# Nanobody variants against a *Flavipsychrobacter stenotrophus* protein

The target was the secretion system C-terminal sorting domain-containing protein of *Flavipsychrobacter stenotrophus*.

Target sequence: MNDVTIIPNPAHNIISVQVTNSNTNGTVELINTIGQLVGKQAISSGTTSMDISALPTGLYIAVVHVNGAMVVKKVQKL

Starting nanobody, numbered sequentially: QVQLQESGGGLVQAGGSLRLSCAASGSVDRLIVLTWYRQAPGKQREWVATMIVNRPPKYASSVEGRFTLSRDNAKNTVYLQMNSLKPEDTAVYYCNLIQGDDDYWGQGTQVTVSS

Computed backbone of the complex, before any changes:
Amino acid sequence: MNDVTIIPNPAHNIISVQVTNSNTNGTVELINTIGQLVGKQAISSGTTSMDISALPTGLYIAVVHVNGAMVVKKVQKL
Amino acid sequence: QVQLQESGGGLVQAGGSLRLSCAASGSVDRLIVLTWYRQAPGKQREWVATMIVNRPPKYASSVEGRFTLSRDNAKNTVYLQMNSLKPEDTAVYYCNLIQGDDDYWGQGTQVTVSS
């Protein structure tokens, strides 16, 4: 199972999403606590940066799809 | 503050069915994300299925069509119905809950599928 790291957390404007197997392609989706998709971005070479500056303060769920698997992480937006 | 308990595992013949339960107790609000993982001996933990609030459930390709997630909100319990079981489904099954700033894990339930 791939390990996923999201930094910084908490975050103001930008998060970096990193997958341990660094040559992996995939996607990350951000979802709010009522299940609405609020952001989506491709992961290339095991990493990507997302601009979250427009999102309201609160808890978000990052759903990372890589290698046919799904990894879920919390993101606290400040 | 939240405790998770898996149950429903056991020994079953190939082609059989089991229903796993993940019951949440303590300071439970809403089940925002609940995920089932499994780990066979000597292997890495593998994603099985995820339920996210107000979204359709998602399944690993190895189990899609055979496993079904459902929930009973009155009991704070999520079920994994496992049909057409195969020996390769043999593993310890764990549930994981994300609620607020914390995530919680159960202790696991053993599923053994004999041929």
């Amino acid at each position: 199972m791939n390990d996923v790291t999201i930094i910084p957390n908490p975050a103001h404007n930008i998060i970096s999403v990193q997958v341990t197997n660094s040559n992996t392609n995939g996607t990350v989706e951000l979802i709010n606590t009522i299940g609405q998709l609020v952001g989506k971005q491709a992961i290339s070479s095991g990493t990507t940066s997302m601009d979250i500056s427009a999102l309201p303060t609160g808890l978000y769920i990052a759903v990372v799809h890589v290698n046919g698997a799904m990894v879920v992480k919390k993101v606290q937006k400040l | 503050q939240v405790q998770l308990q898996e149950s429903g595992g056991g020994l079953v013949q190939a082609g059989g069915s089991l229903r796993l339960s993940c019951a949440a107790s303590g300071s439970v609000d809403r089940l925002i994300v609940l995920t089932w993982y499994r780990q066979a001996p000597g292997k890495q933990r593998e994603w099985v299925a995820t339920m996210i609030v107000n979204r359709p459930p998602k399944y690993a390709s190895s189990v899609e069509g055979r496993f079904t997630l459902s929930r009973d909100n009155a009991k704070n319990t999520v079920y994994l119905q496992m049909n057409s079981l195969k020996p390769e489904d043999t593993a310890v099954y764990y549930c994981n809950l994300i609620q607020g700033d914390d995530d919680y894990w159960g202790q696991g339930t053993q599923v053994t599928v004999s041929s």

All structures and binding effects are model predictions, and experiments might show otherwise.

## The CDR2 face and neighbouring loops

In our computational screen, I32->L + K58->S was predicted to strengthen binding, and this variant became the baseline for further swaps. In CDR1, I32 had rested against target T33 and I61, whereas leucine retained only T33. In CDR2, serine met target M70 as lysine had. Removing a charge beside methionine may have helped, but the contacts showed no clear gain and neither swap was tested alone.

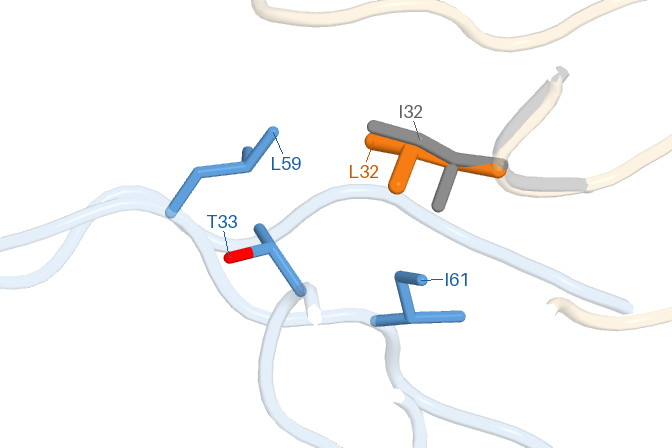
I32->L near target T33, L59 and I61, with the old side chain gray, the new one orange and target residues blue. Dashes in these pictures mark polar contacts in a single prediction; the text follows the consensus of the predictions, so the two can differ.

I52->P + R55->F + G100->D was evaluated, and the prediction was strongly unfavorable. In the baseline's CDR2, I52 lay against target M70, while R55 contacted target I31 and G35 and hydrogen-bonded to the G35 backbone. G100 in CDR3 only grazed target L59 and K74. The variant could not be placed reliably. Phenylalanine lacks arginine's hydrogen-bond donors and proline restricts the backbone, so either could have disturbed CDR2.

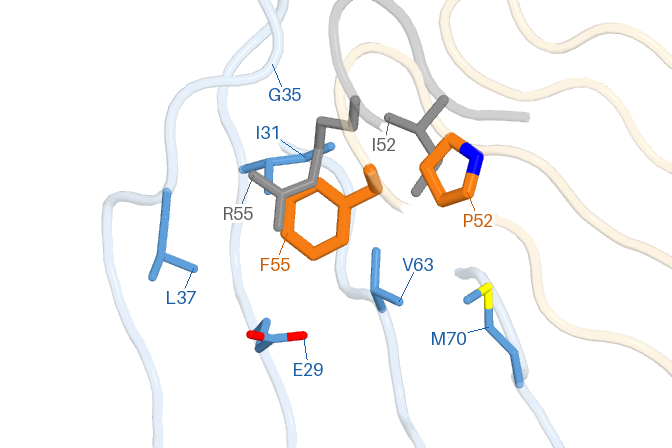
R55->F and I52->P with target E29, I31, G35, L37, V63 and M70.

The variant V53->S + D101->L was expected to bind far more weakly than the baseline. V53 had packed against target I34, but serine only brushed I34 and G35, and binder N54 and R55 lost their hydrogen bonds to the backbone of those residues. In CDR3, L101 kept the backbone hydrogen bond to target K74 and added contact with target L59.

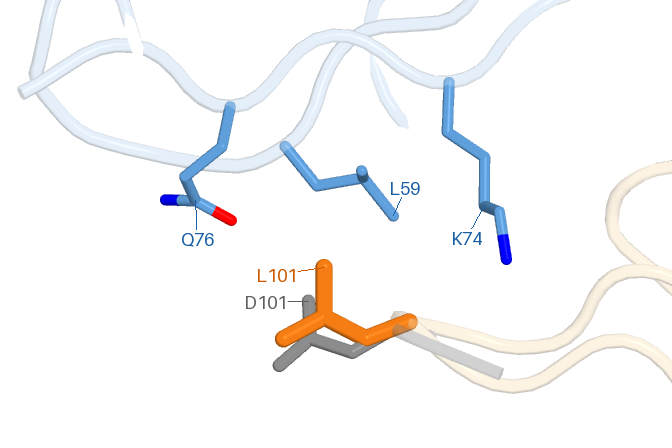
D101->L with target L59, K74 and Q76.

R30->K + R55->D was predicted to weaken binding severely. R30 in CDR1 had only skimmed target I34, whereas R55 had supplied both packing and a hydrogen bond. No dependable pose emerged. Aspartate is short, cannot donate that bond and might be repelled by target E29, although the two swaps were not separated.

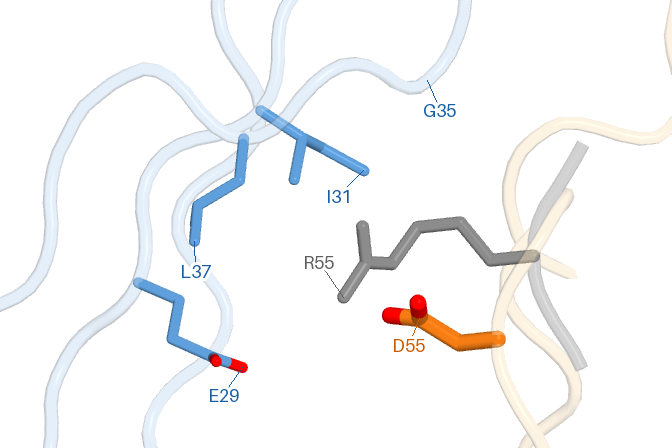
R55->D with target E29, I31, G35 and L37.

For L32->H + T50->F + S58->I, the computed call was strongly unfavorable. Histidine made only glancing contact with target T33, where leucine had packed. In CDR2, F50 left target M70 for I61 and V72, while I58 reached target V63 and V72 as well as M70. The pose shifted. Binder V33 and W47 changed partners, and D101 lost its hydrogen bond to target K74. The added bulk may have displaced the nanobody instead of filling empty space.

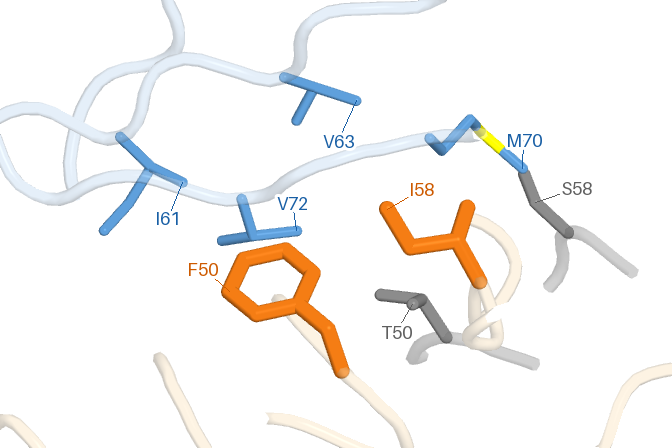
S58->I and T50->F with target I61, V63, M70 and V72.

With V53->F + S58->Y, modelled binding was much weaker than the baseline's. F53 extended valine's contact with target I34 to G35, Y58 reached target H65 in addition to M70, and binder I52 gained target I31. However, binder N54 lost its hydrogen bond to target I34, and binder V33 left target V72. The rings seemed to gain their contacts at the expense of the existing fit.

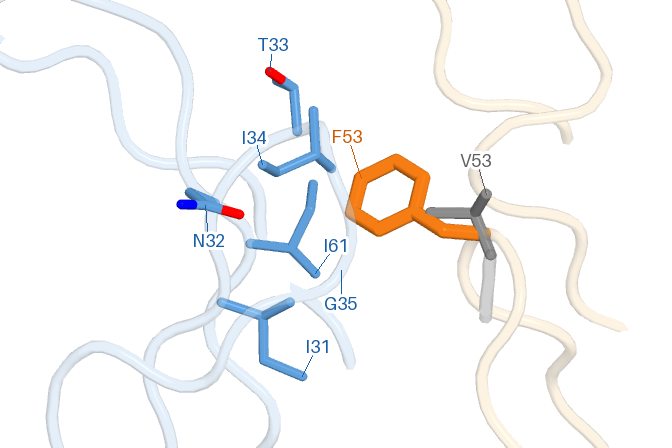
V53->F with target I31, N32, T33, I34, G35 and I61.

## CDR2 and the CDR3 contact with target K74

The screen predicted a large loss of binding for R55->L + I98->L + D101->I. In CDR3, L98 still lay against target K74, and I101 preserved the backbone hydrogen bond to it. L55 scarcely reached target I31 and G35 and no longer bonded to G35. This made position 55 the likeliest cause, though it was not isolated.

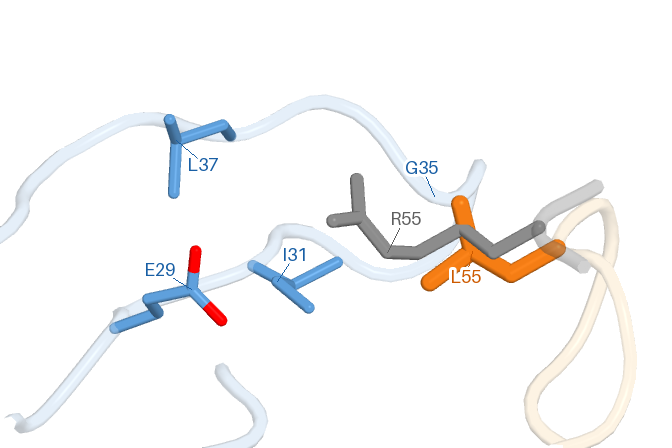
R55->L with target E29, I31, G35 and L37.

D101->L was evaluated alone, and the prediction was neutral, so the baseline kept aspartate. Leucine added contact with target Q76 and maintained the hydrogen bond to target K74, which uses the binder's backbone and so need not depend on the side chain. This tolerance pointed to V53->S as the main liability in the earlier pair.

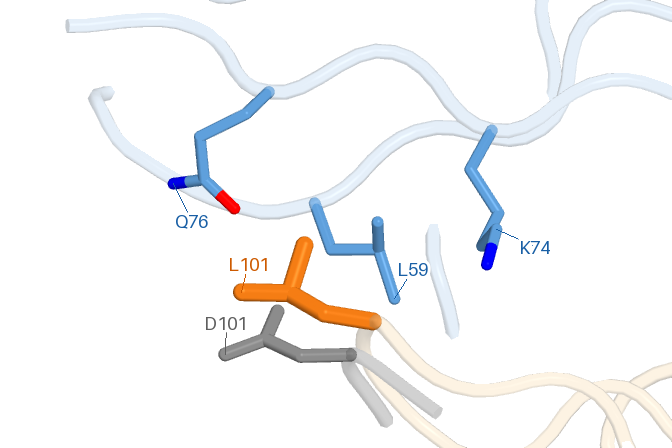
D101->L beside target L59, K74 and Q76.

The variant I52->N + N54->G + D103->E was expected to bind far more weakly than the baseline, and its pose was uncertain. The swaps put a polar group where I52 had met target M70 and removed the side chain that bonded to the target I34 backbone. D103 in CDR3 had only grazed target K74, so the CDR2 swaps were the more plausible causes.

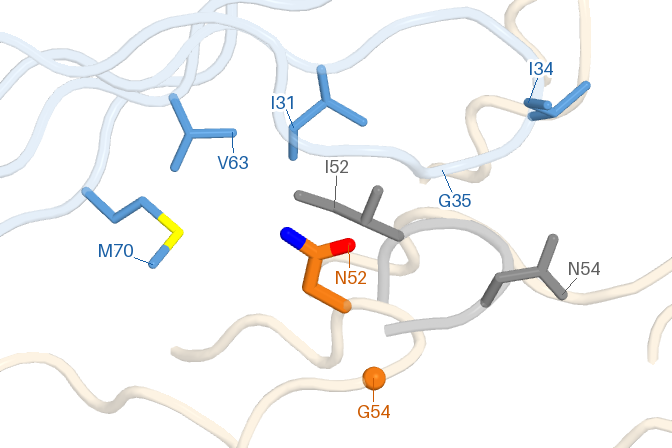
I52->N and N54->G with target I31, I34, G35, V63 and M70.

## CDR1 beside target T33 and I61

L32->S was predicted to weaken binding sharply. Leucine had rested on target T33, while serine made no consistent contact with the target. This single swap suggested that position 32 needed enough nonpolar length to reach the surface.

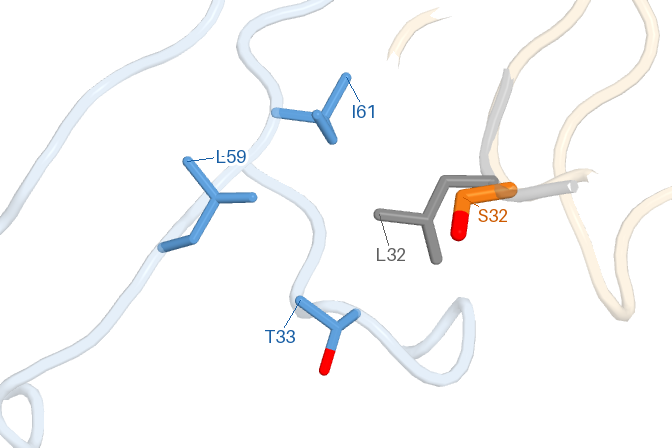
L32->S with target T33, L59 and I61.

For V33->L, the computed call was strongly unfavorable. Leucine contacted target I61 and V72 just as valine had. Elsewhere, binder R55 gave up its hydrogen bond to the target G35 backbone and formed a salt bridge with target E29. One extra carbon may have altered how the loops sat, and the salt bridge evidently did not compensate.

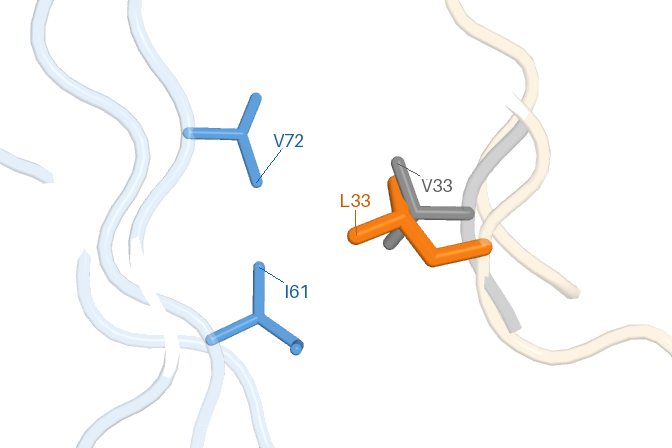
V33->L with target I61 and V72.

## CDR3 and the contacts around target M70 and T33

The Q99->L variant was expected to bind more strongly and became the baseline. Neither glutamine nor leucine at this CDR3 position touched the target consistently, so the contacts did not explain the gain. An effect on loop conformation was one possibility.

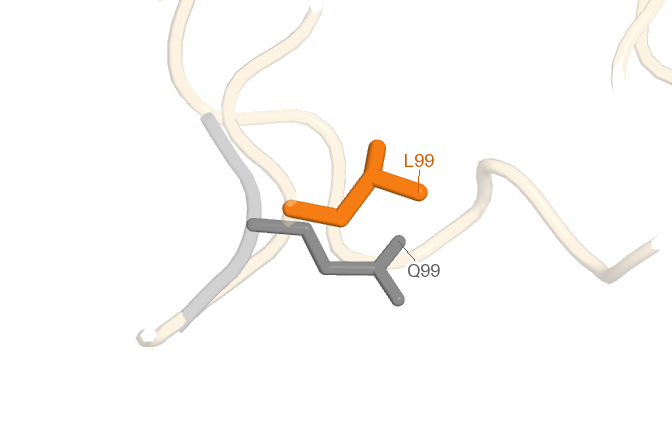
Q99->L, with no target residue close enough to be drawn.

In the screen, S58->P was predicted to weaken binding substantially. Serine only brushed target M70 in this baseline, and proline packed against it more fully. The cost may instead have arisen within the nanobody, since proline removes a backbone hydrogen-bond donor and constrains the chain.

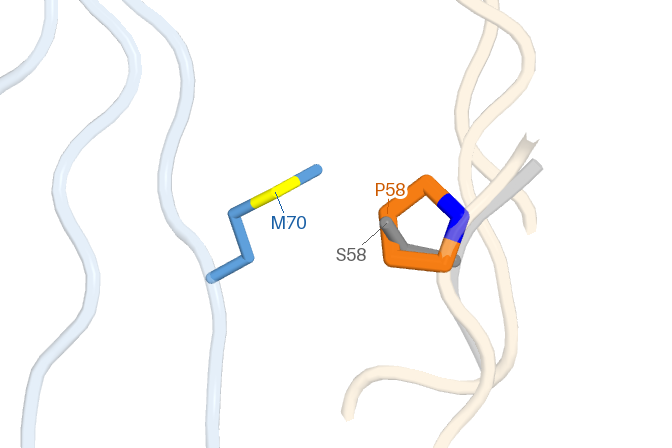
S58->P with target M70.

S58->N + D102->W + D103->E was evaluated, the prediction was favorable, and all three swaps entered the baseline. Asparagine made fuller contact with target M70 than serine had, without proline's backbone constraint. In CDR3, W102 and E103 remained at the fringe of target K74, like the aspartates they replaced. Position 58 showed the clearest change in contact, but the gain could not be assigned to one swap.

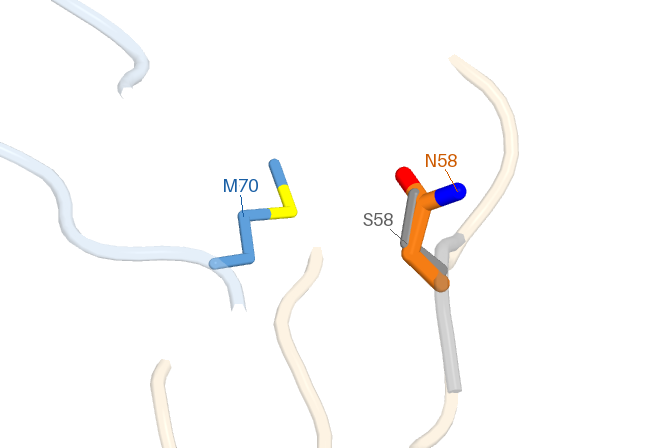
S58->N with target M70.

With L32->Y + T50->S + V53->A, modelled binding fell far below the baseline's, and no reliable pose was found. In this baseline, L32 lay against target T33 and I61, T50 met target M70, and V53 lightly touched target T33, I34 and G35. Tyrosine may have crowded the first site, while the smaller residues removed nonpolar surface from the others.

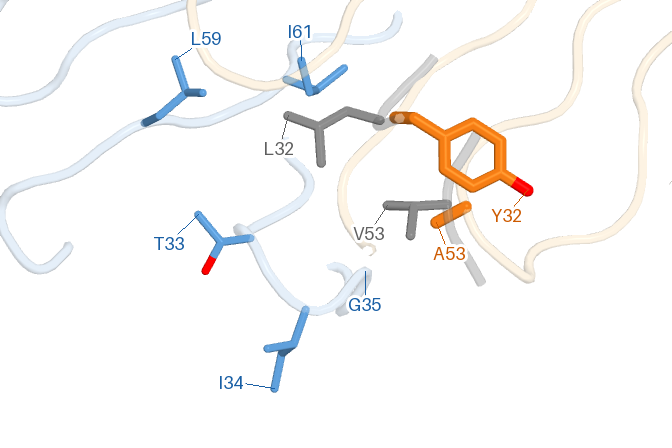
L32->Y and V53->A with target T33, I34, G35, L59 and I61.

E103->F was predicted to weaken binding. Both side chains only grazed target K74, but binder L32 lost its contact with target I61. Removing a negative charge near the lysine may have contributed, although no salt bridge had been seen there.

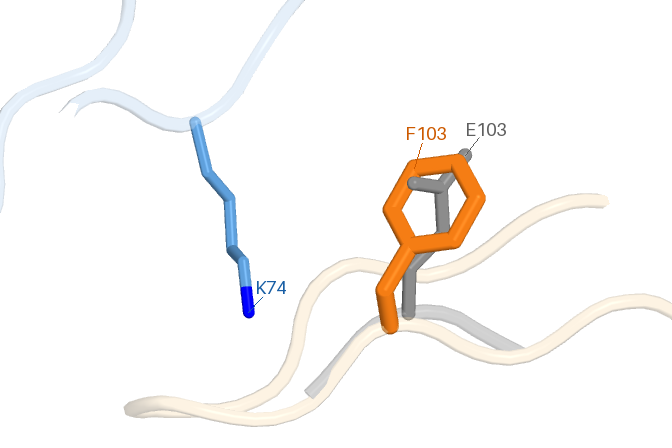
E103->F with target K74.

## The complete interface

The best design carried I32->L + K58->N + Q99->L + D102->W + D103->E. It was predicted to bind far more strongly than the starting nanobody, with a confidently modelled interface.

Final sequence: QVQLQESGGGLVQAGGSLRLSCAASGSVDRLLVLTWYRQAPGKQREWVATMIVNRPPNYASSVEGRFTLSRDNAKNTVYLQMNSLKPEDTAVYYCNLILGDWEYWGQGTQVTVSS

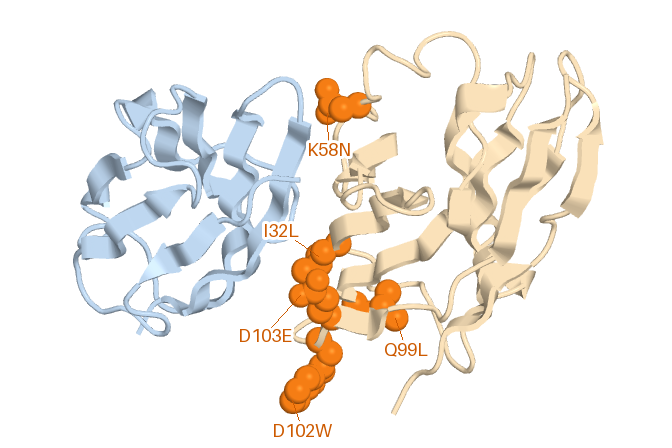
The final complex, with the target pale blue, the binder pale orange and the side chains that differ from the start as orange spheres.

The predictions favored closely fitted aliphatic side chains on the target's hydrophobic strands. Binder L32 covered target T33 and I61, binder V33 met target I61 and V72, and binder I52 contacted target I31, V63 and M70. Binder T50 and N58, both compact and uncharged, also met M70. In the framework, which was never varied, W47 lay on target A69 and M70, while Y37 and R45 engaged target M1.

At the target's I34–G35 loop, the models favored keeping binder N54 and R55 as hydrogen-bond partners for the backbone, with valine at 53. At target K74, they retained packing from binder I98 and a backbone hydrogen bond from position 101, which tolerated leucine. Glutamate was preferred to phenylalanine at 103, and leucine to glutamine at 99 despite its lack of steady contact.

The predictions argued against serine at 32, leucine at 33 and proline at 58. Less directly, from combined swaps, they also argued against replacing R55, shrinking V53 or adding aromatic rings to CDR1 and CDR2. Extra contacts did not improve predicted binding when they came at the cost of the hydrogen bonds to target I34, G35 or K74.